The target is a Bacteroidota protein annotated as a threonine transporter, possibly represented here by a single domain. Its binding site is a surface of helices and loops drawn from the N-terminal, middle and later parts of the chain.

Target sequence: MNNYIIHPFNNKIETGLRILSVLNATYPKSYDLQSIVYLDYLTVHSGDFDFKMISLHPSVQNRKGELLIRREMILSSIDLFIEKGLIEKLYTDQGIEYIASDQSTTFLDTLSEEYLLNLQTRSIWVNEYLENLNSKTLKEIMMDFIKNGNSNLDII

Starting design, a 64-residue minibinder with two helices: MSEEIKLYQKLLEAFIILYIYIQEQLEQAIESGSDGVESPKKLLEIIEEIQDYLIDEIMKYKRQ

The predicted pose of the binder on its target:
Amino acid sequence: MNNYIIHPFNNKIETGLRILSVLNATYPKSYDLQSIVYLDYLTVHSGDFDFKMISLHPSVQNRKGELLIRREMILSSIDLFIEKGLIEKLYTDQGIEYIASDQSTTFLDTLSEEYLLNLQTRSIWVNEYLENLNSKTLKEIMMDFIKNGNSNLDII
Amino acid sequence: MSEEIKLYQKLLEAFIILYIYIQEQLEQAIESGSDGVESPKKLLEIIEEIQDYLIDEIMKYKRQ
Repeated sequence: MNNYIIHPFNNKIETGLRILSVLNATYPKSYDLQSIVYLDYLTVHSGDFDFKMISLHPSVQNRKGELLIRREMILSSIDLFIEKGLIEKLYTDQGIEYIASDQSTTFLDTLSEEYLLNLQTRSIWVNEYLENLNSKTLKEIMMDFIKNGNSNLDII
Repeated sequence: MSEEIKLYQKLLEAFIILYIYIQEQLEQAIESGSDGVESPKKLLEIIEEIQDYLIDEIMKYKRQ
């Protein structure tokens, strides 16, 4: 039995749908790639940050390694969804950022399956989490979480 | 909304659910040490291609 199994079978479509849902819920905000990696981490591991939430993916010990692996899939998914007209790339003074296109709401609103609706619920939670970041940035919160490994009760 | 785009939307949802189900079965098979994981992996690739196609068709329709 292989004990190294990490959920390796996320595809670009599933990852893209998660990212699109968050970008749509936070519209009109745009984010750089590293921020999107952190936002997707919040989405899939929301139970590590709020005991009322049920995570989409199991917790892992090597959080830094997980973020590195997910970064490549996330970029590929963003590029795919840009080609589909669902995500847009922005060239800002701070670098490249990504935003939901004006087609994203119409596309997502036509999906009624329970899994996809539950994804939108987590995206709303992510938006509320961001709204309640007092003096800390998302980067600061995630760096502390990755370094400490187990406690998120001081957040919120 | 045309009947064709509604059908594509329903098919996309169905293939999203199917992918999740097969992926869960594959993960369970790997954890139990089963040898027969190549056919499910190939099936997941085909389903992803179908999802990709369906999104493309939905987006083409909305642009027109």

The first binder helix runs from the target's Thr110–Leu116 segment to the loop bearing Phe9, while the second crosses from that loop to target Lys84 and Phe107. Each candidate is made from the current lead, initially the starting design, and compared with it. All structures and effects are computed, and none has been measured experimentally.

With Gln51→Thr/Met59→Trp, both in the second helix, predicted affinity falls. In the lead, Gln51 hydrogen-bonds to target Asn11 and touches Ile13, while Met59 lies against target Leu86, Gln103 and Phe107. Threonine may be too short and tryptophan too bulky, but the candidate cannot be placed reliably, and the swaps' effects cannot be separated.

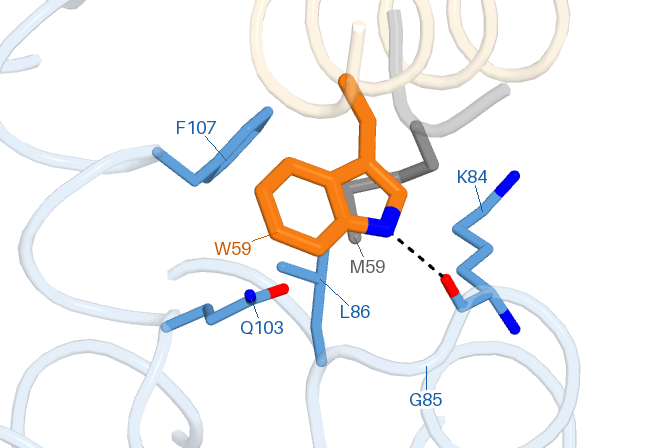
Met59→Trp near target Leu86, Gln103 and Phe107, with the old side chain gray, the new one orange and target residues blue. Each close-up shows one of several predicted models, with close polar atoms joined by dashes; the text follows the consensus of the predictions, so the two can differ.

Lys41→Arg/Met59→Lys gives a far lower predicted affinity. The first swap keeps the charge of a residue resting on target Phe9, whereas the second brings a charge to methionine's largely nonpolar site. The latter seems the likelier cost, although the binding geometry is too uncertain to show it.

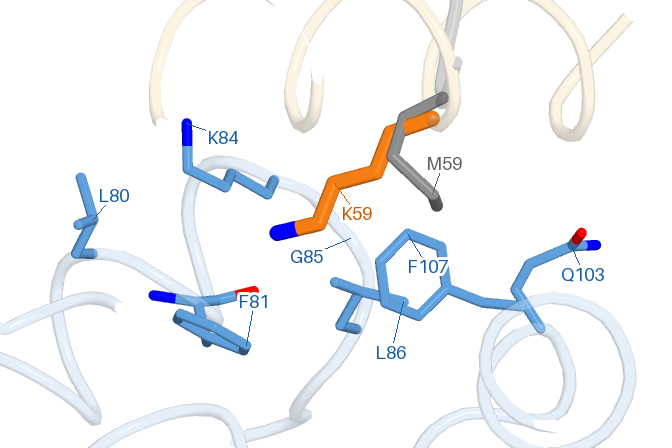
Met59→Lys, overlaid on the earlier design's pose, near target Lys84, Leu86 and Phe107.

Met59→Gln alone is predicted to be strongly deleterious, again without a dependable model of the complex. Glutamine is about as long as methionine but ends in a polar amide, which suggests that target Leu86 and Phe107 need a hydrophobic partner. The starting design remains the lead.

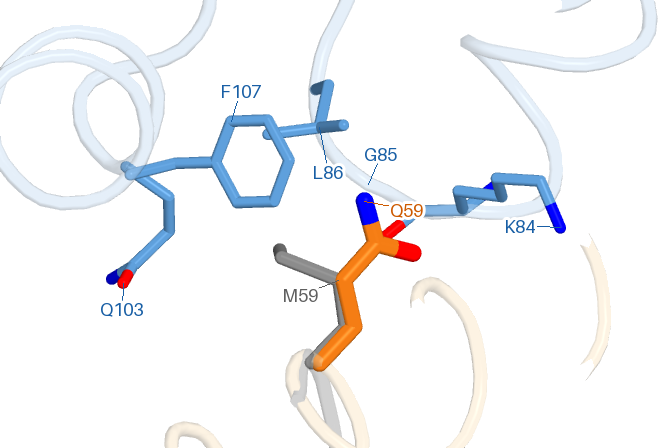
Met59→Gln, overlaid on the earlier design's pose, near target Leu86, Gln103 and Phe107.

For Gln23→Arg, in the first helix, predicted affinity rises. Glutamine touches target Phe9 and hydrogen-bonds to its backbone. Arginine gives up that bond but keeps the packing and forms a salt bridge with target Glu14, the probable source of the gain. Binder Ile17 also picks up target Tyr115. This candidate becomes the current lead.

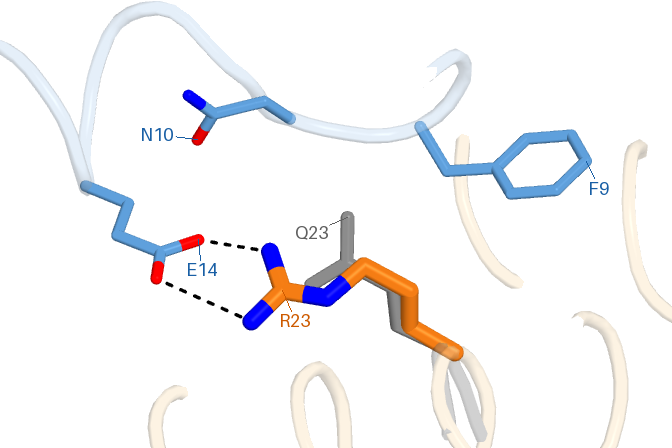
Gln23→Arg beside target Phe9 and Glu14.

Tyr19→Arg/Arg63→Asp lowers predicted affinity. Arg19 still touches target Asn11 but lacks tyrosine's hydrogen bond to the Phe9 backbone. Near the binder's C terminus, Asp63 bonds to target Gln103, where arginine bonded to the Lys84 backbone. Binder Ile17 also loses target Tyr115, and binder Glu48 its bond to the Lys12 backbone. Either swap could be responsible.

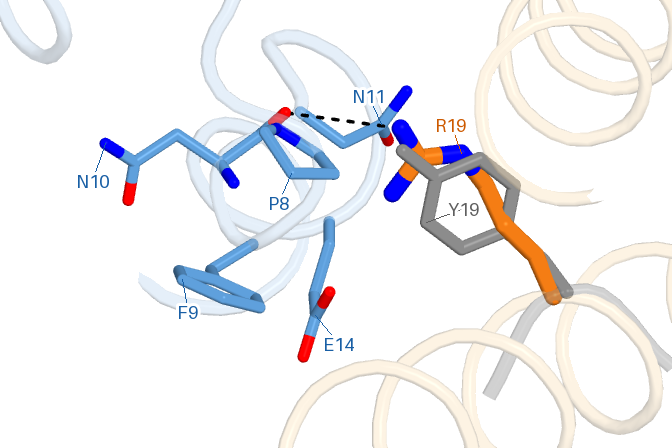
Tyr19→Arg near target Phe9, Asn11 and Glu14.

Leu12→Phe/Leu26→Phe, both in the first helix, is predicted to be beneficial. Leu12 touches only target Phe107, whereas the larger ring also reaches Ile13, Leu17 and Leu111, plausibly filling a hydrophobic recess. Phe26 keeps leucine's contact with target Phe9, which binder Pro40 now joins, although a few contacts elsewhere disappear. The credit cannot be divided, and both swaps are carried forward.

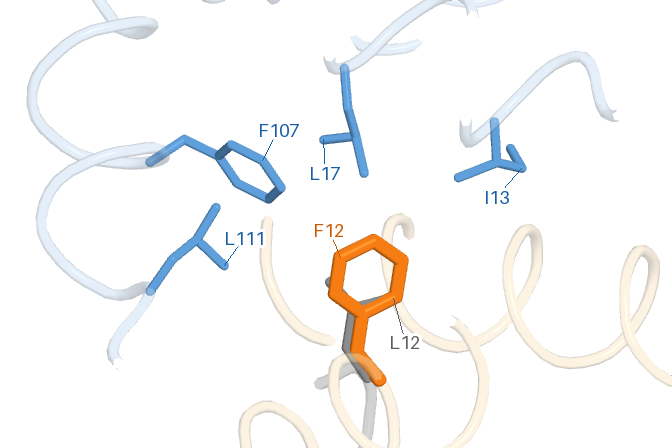
Leu12→Phe among target Ile13, Leu17, Phe107 and Leu111.

Predicted affinity is lower with Tyr19→Gln. Glutamine gains a hydrogen bond to target Glu14 but surrenders tyrosine's packing on Asn11 and its bond to the Phe9 backbone. Binder Ile17 again loses target Tyr115. The new polar contact apparently cannot replace the ring, which may help to seat the whole helix.

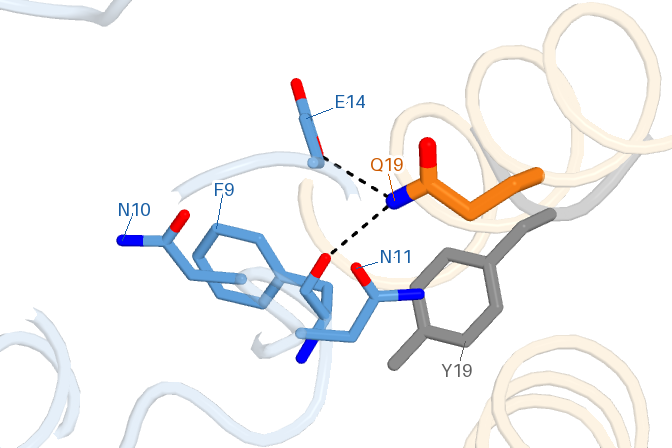
Tyr19→Gln near target Phe9, Asn11 and Glu14.

Phe12→Met/Glu31→Tyr causes a large fall in predicted affinity. Methionine keeps target Leu111 but loses Ile13, Leu17 and Phe107, and neighboring binder Glu13 loses its bond to the target's Glu113 backbone. Neither residue at position 31 engages the target consistently, so removal of the ring at 12 is the more plausible cause, though it is not tested alone.

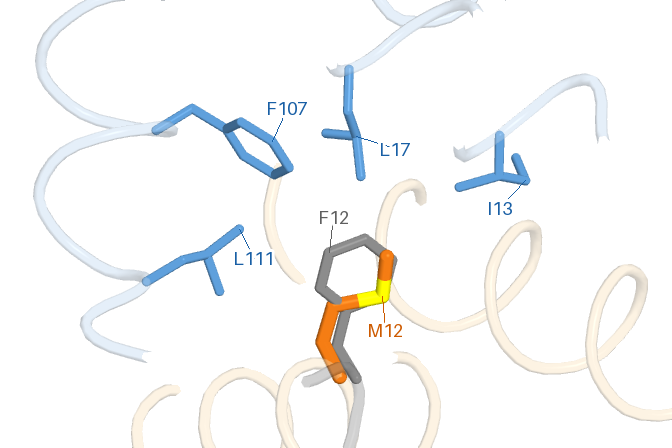
Phe12→Met among target Ile13, Leu17, Phe107 and Leu111.

With Gln9→Val/Asp56→Ser, predicted affinity is higher. In the first helix, valine keeps glutamine's contact with target Thr110, offering it a compact nonpolar surface. In the second, serine exchanges a salt bridge with target Lys84 for a hydrogen bond. Binder Met1 now reaches Thr110, and binder Ile55 gains target Phe81 and Leu86, although binder Phe12 loses Leu111. Closer packing may explain the gain, which cannot be assigned to one swap. Both enter the current lead.

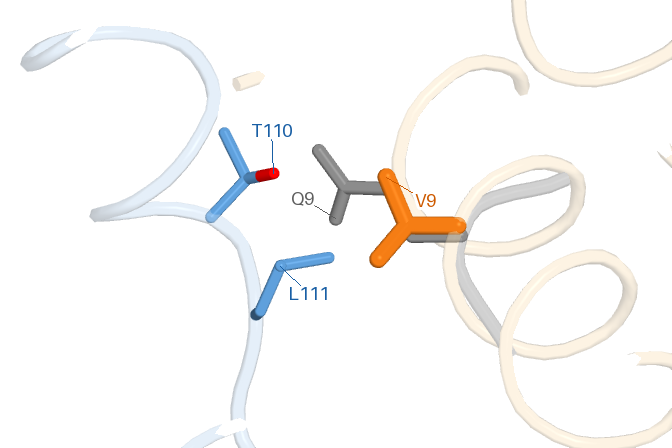
Gln9→Val beside target Thr110 and Leu111.

Tyr21→Lys is predicted to be neutral and is not retained. Neither side chain makes a persistent contact from this first-helix position, consistent with its tolerance of such different chemistry. Binder Asp52 loses a backbone hydrogen bond to target Lys84 without evident cost.

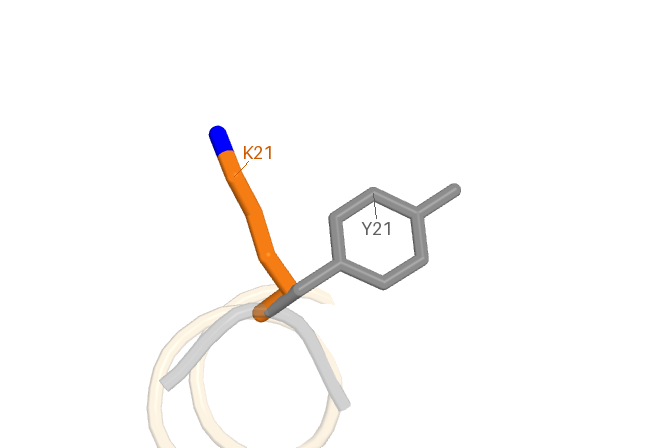
Tyr21→Lys, with no target residue close enough to be drawn.

Glu13→Gln leaves predicted affinity essentially unchanged, and the lead stands. Both residues lie against target Leu111, Glu113 and Leu116 and hydrogen-bond to the backbone of Ser112 and Glu113. Shape and hydrogen bonding therefore seem to matter more here than charge.

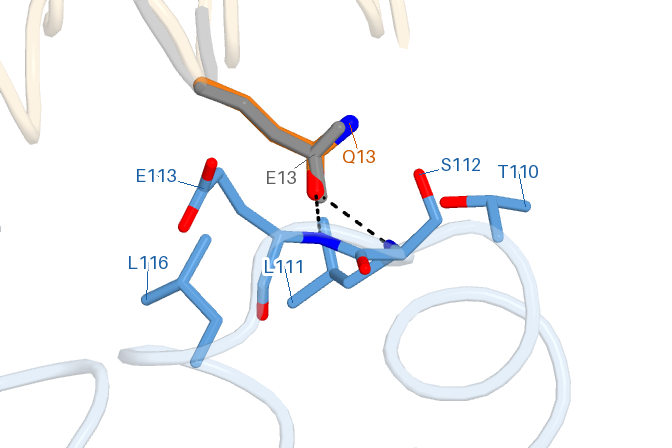
Glu13→Gln against target Leu111, Ser112, Glu113 and Leu116.

After Ile55→Leu, predicted affinity is about the same. The two isomers contact the same target residues, Phe81, Lys84, Leu86 and Phe107, suggesting that this patch accepts either branching pattern. Isoleucine stays in the lead.

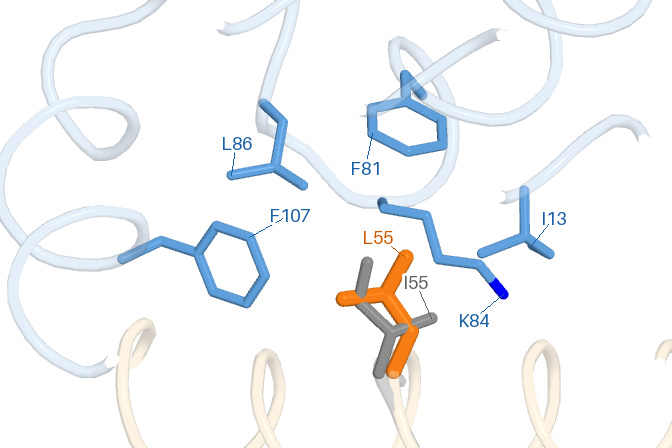
Ile55→Leu against target Phe81, Lys84, Leu86 and Phe107.

Lys62→Asn is predicted to have little effect and is not adopted. Lysine rests on target Thr106 from the end of the second helix, while the shorter asparagine only grazes Gln103, Thr106 and Phe107. This peripheral packing probably contributes little.

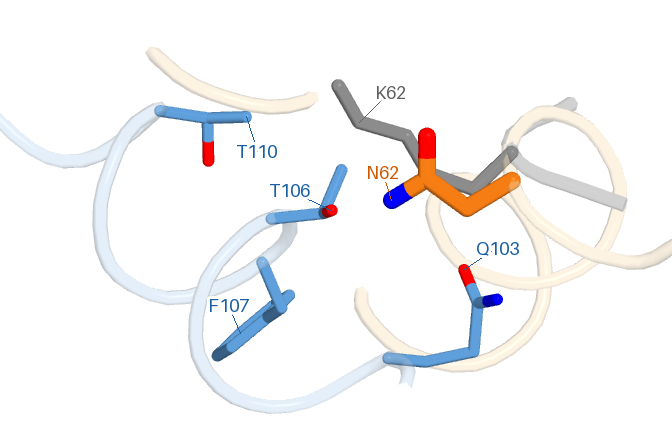
Lys62→Asn near target Gln103, Thr106 and Phe107.

For Glu24→Asp, predicted affinity holds level, so glutamate stays. The swap shortens a first-helix side chain while preserving its charge, and neither form has a lasting contact with the target.

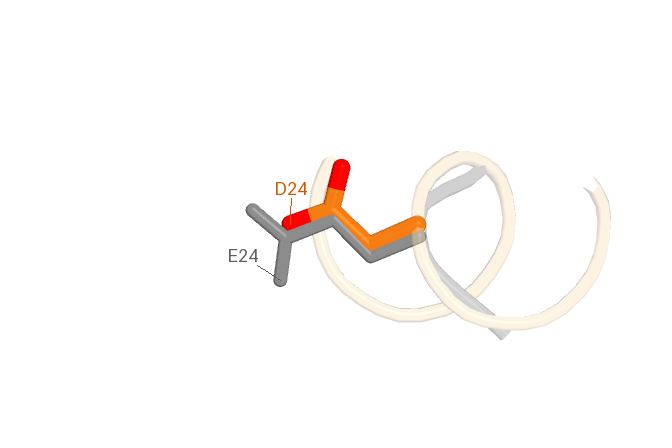
Glu24→Asp, with no target residue near enough to be shown.

With Leu44→Asn/Glu48→Met, in the second helix, predicted affinity falls steeply. In the lead, Leu44 contacts target Phe9, while Glu48 touches Asn11 and hydrogen-bonds to the Lys12 backbone. Asparagine would put a polar group against the ring, and methionine could not replace the bond. Both explanations are tentative, since no reliable binding arrangement emerges.

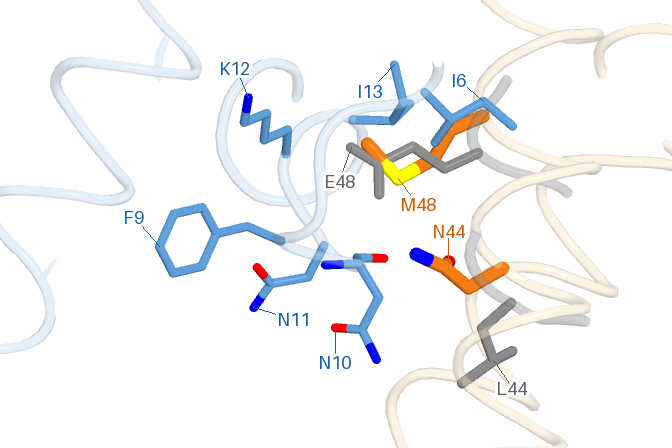
Leu44→Asn/Glu48→Met near target Phe9, Asn11 and Lys12.

Tyr19→Gln/Ile55→Leu is predicted to be deleterious. Leu55 preserves isoleucine's contacts, and Gln19 touches target Asn11 while bonding to Glu14, but binder Ile17 loses target Tyr115 and binder Pro40 loses Phe9. The earlier single swaps point to position 19. Tyrosine's backbone hydrogen bond is already absent in this lead, so the ring itself is probably what matters.

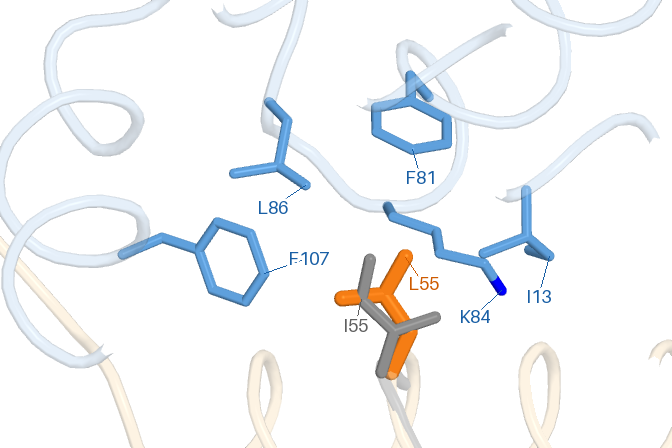
Ile55→Leu near target Phe81, Lys84, Leu86 and Phe107.

The best design overall carries Gln9→Val/Leu12→Phe/Gln23→Arg/Leu26→Phe/Asp56→Ser. Its predicted affinity is far higher than that of the starting design, and its interface is modelled with confidence.

Final design: MSEEIKLYVKLFEAFIILYIYIREQFEQAIESGSDGVESPKKLLEIIEEIQDYLISEIMKYKRQ

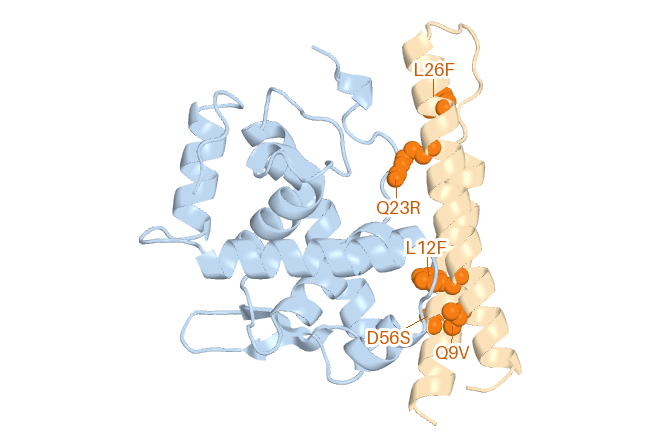
The final complex, with the target pale blue, the binder pale orange and side chains that differ from the start as orange spheres.

The predictions favor a binder that covers the target's hydrophobic patches and anchors their edges with polar contacts. Phenylalanine at binder position 12 suits target Ile13 and Leu17, while isoleucine or leucine at 55 and methionine at 59 cover Leu86 and Phe107. Target Phe9 is surrounded by binder Arg23, Phe26, Pro40, Lys41 and Leu44, with Arg23 also pairing with Glu14. Tyrosine is preferred at 19, beside target Asn11, and either glutamate or glutamine at 13 can bond to the backbone of target Ser112 and Glu113. Val9 and Ser56 are favored as a pair, whereas binder positions 21, 24 and 62 tolerate the swaps tried.

The predictions argue against a polar residue at 59 and against giving up the ring at 19. On the weaker evidence of paired swaps, they also discourage removing the ring at 12 or disturbing Leu44, Glu48 and Gln51, which face the target's N-terminal segment.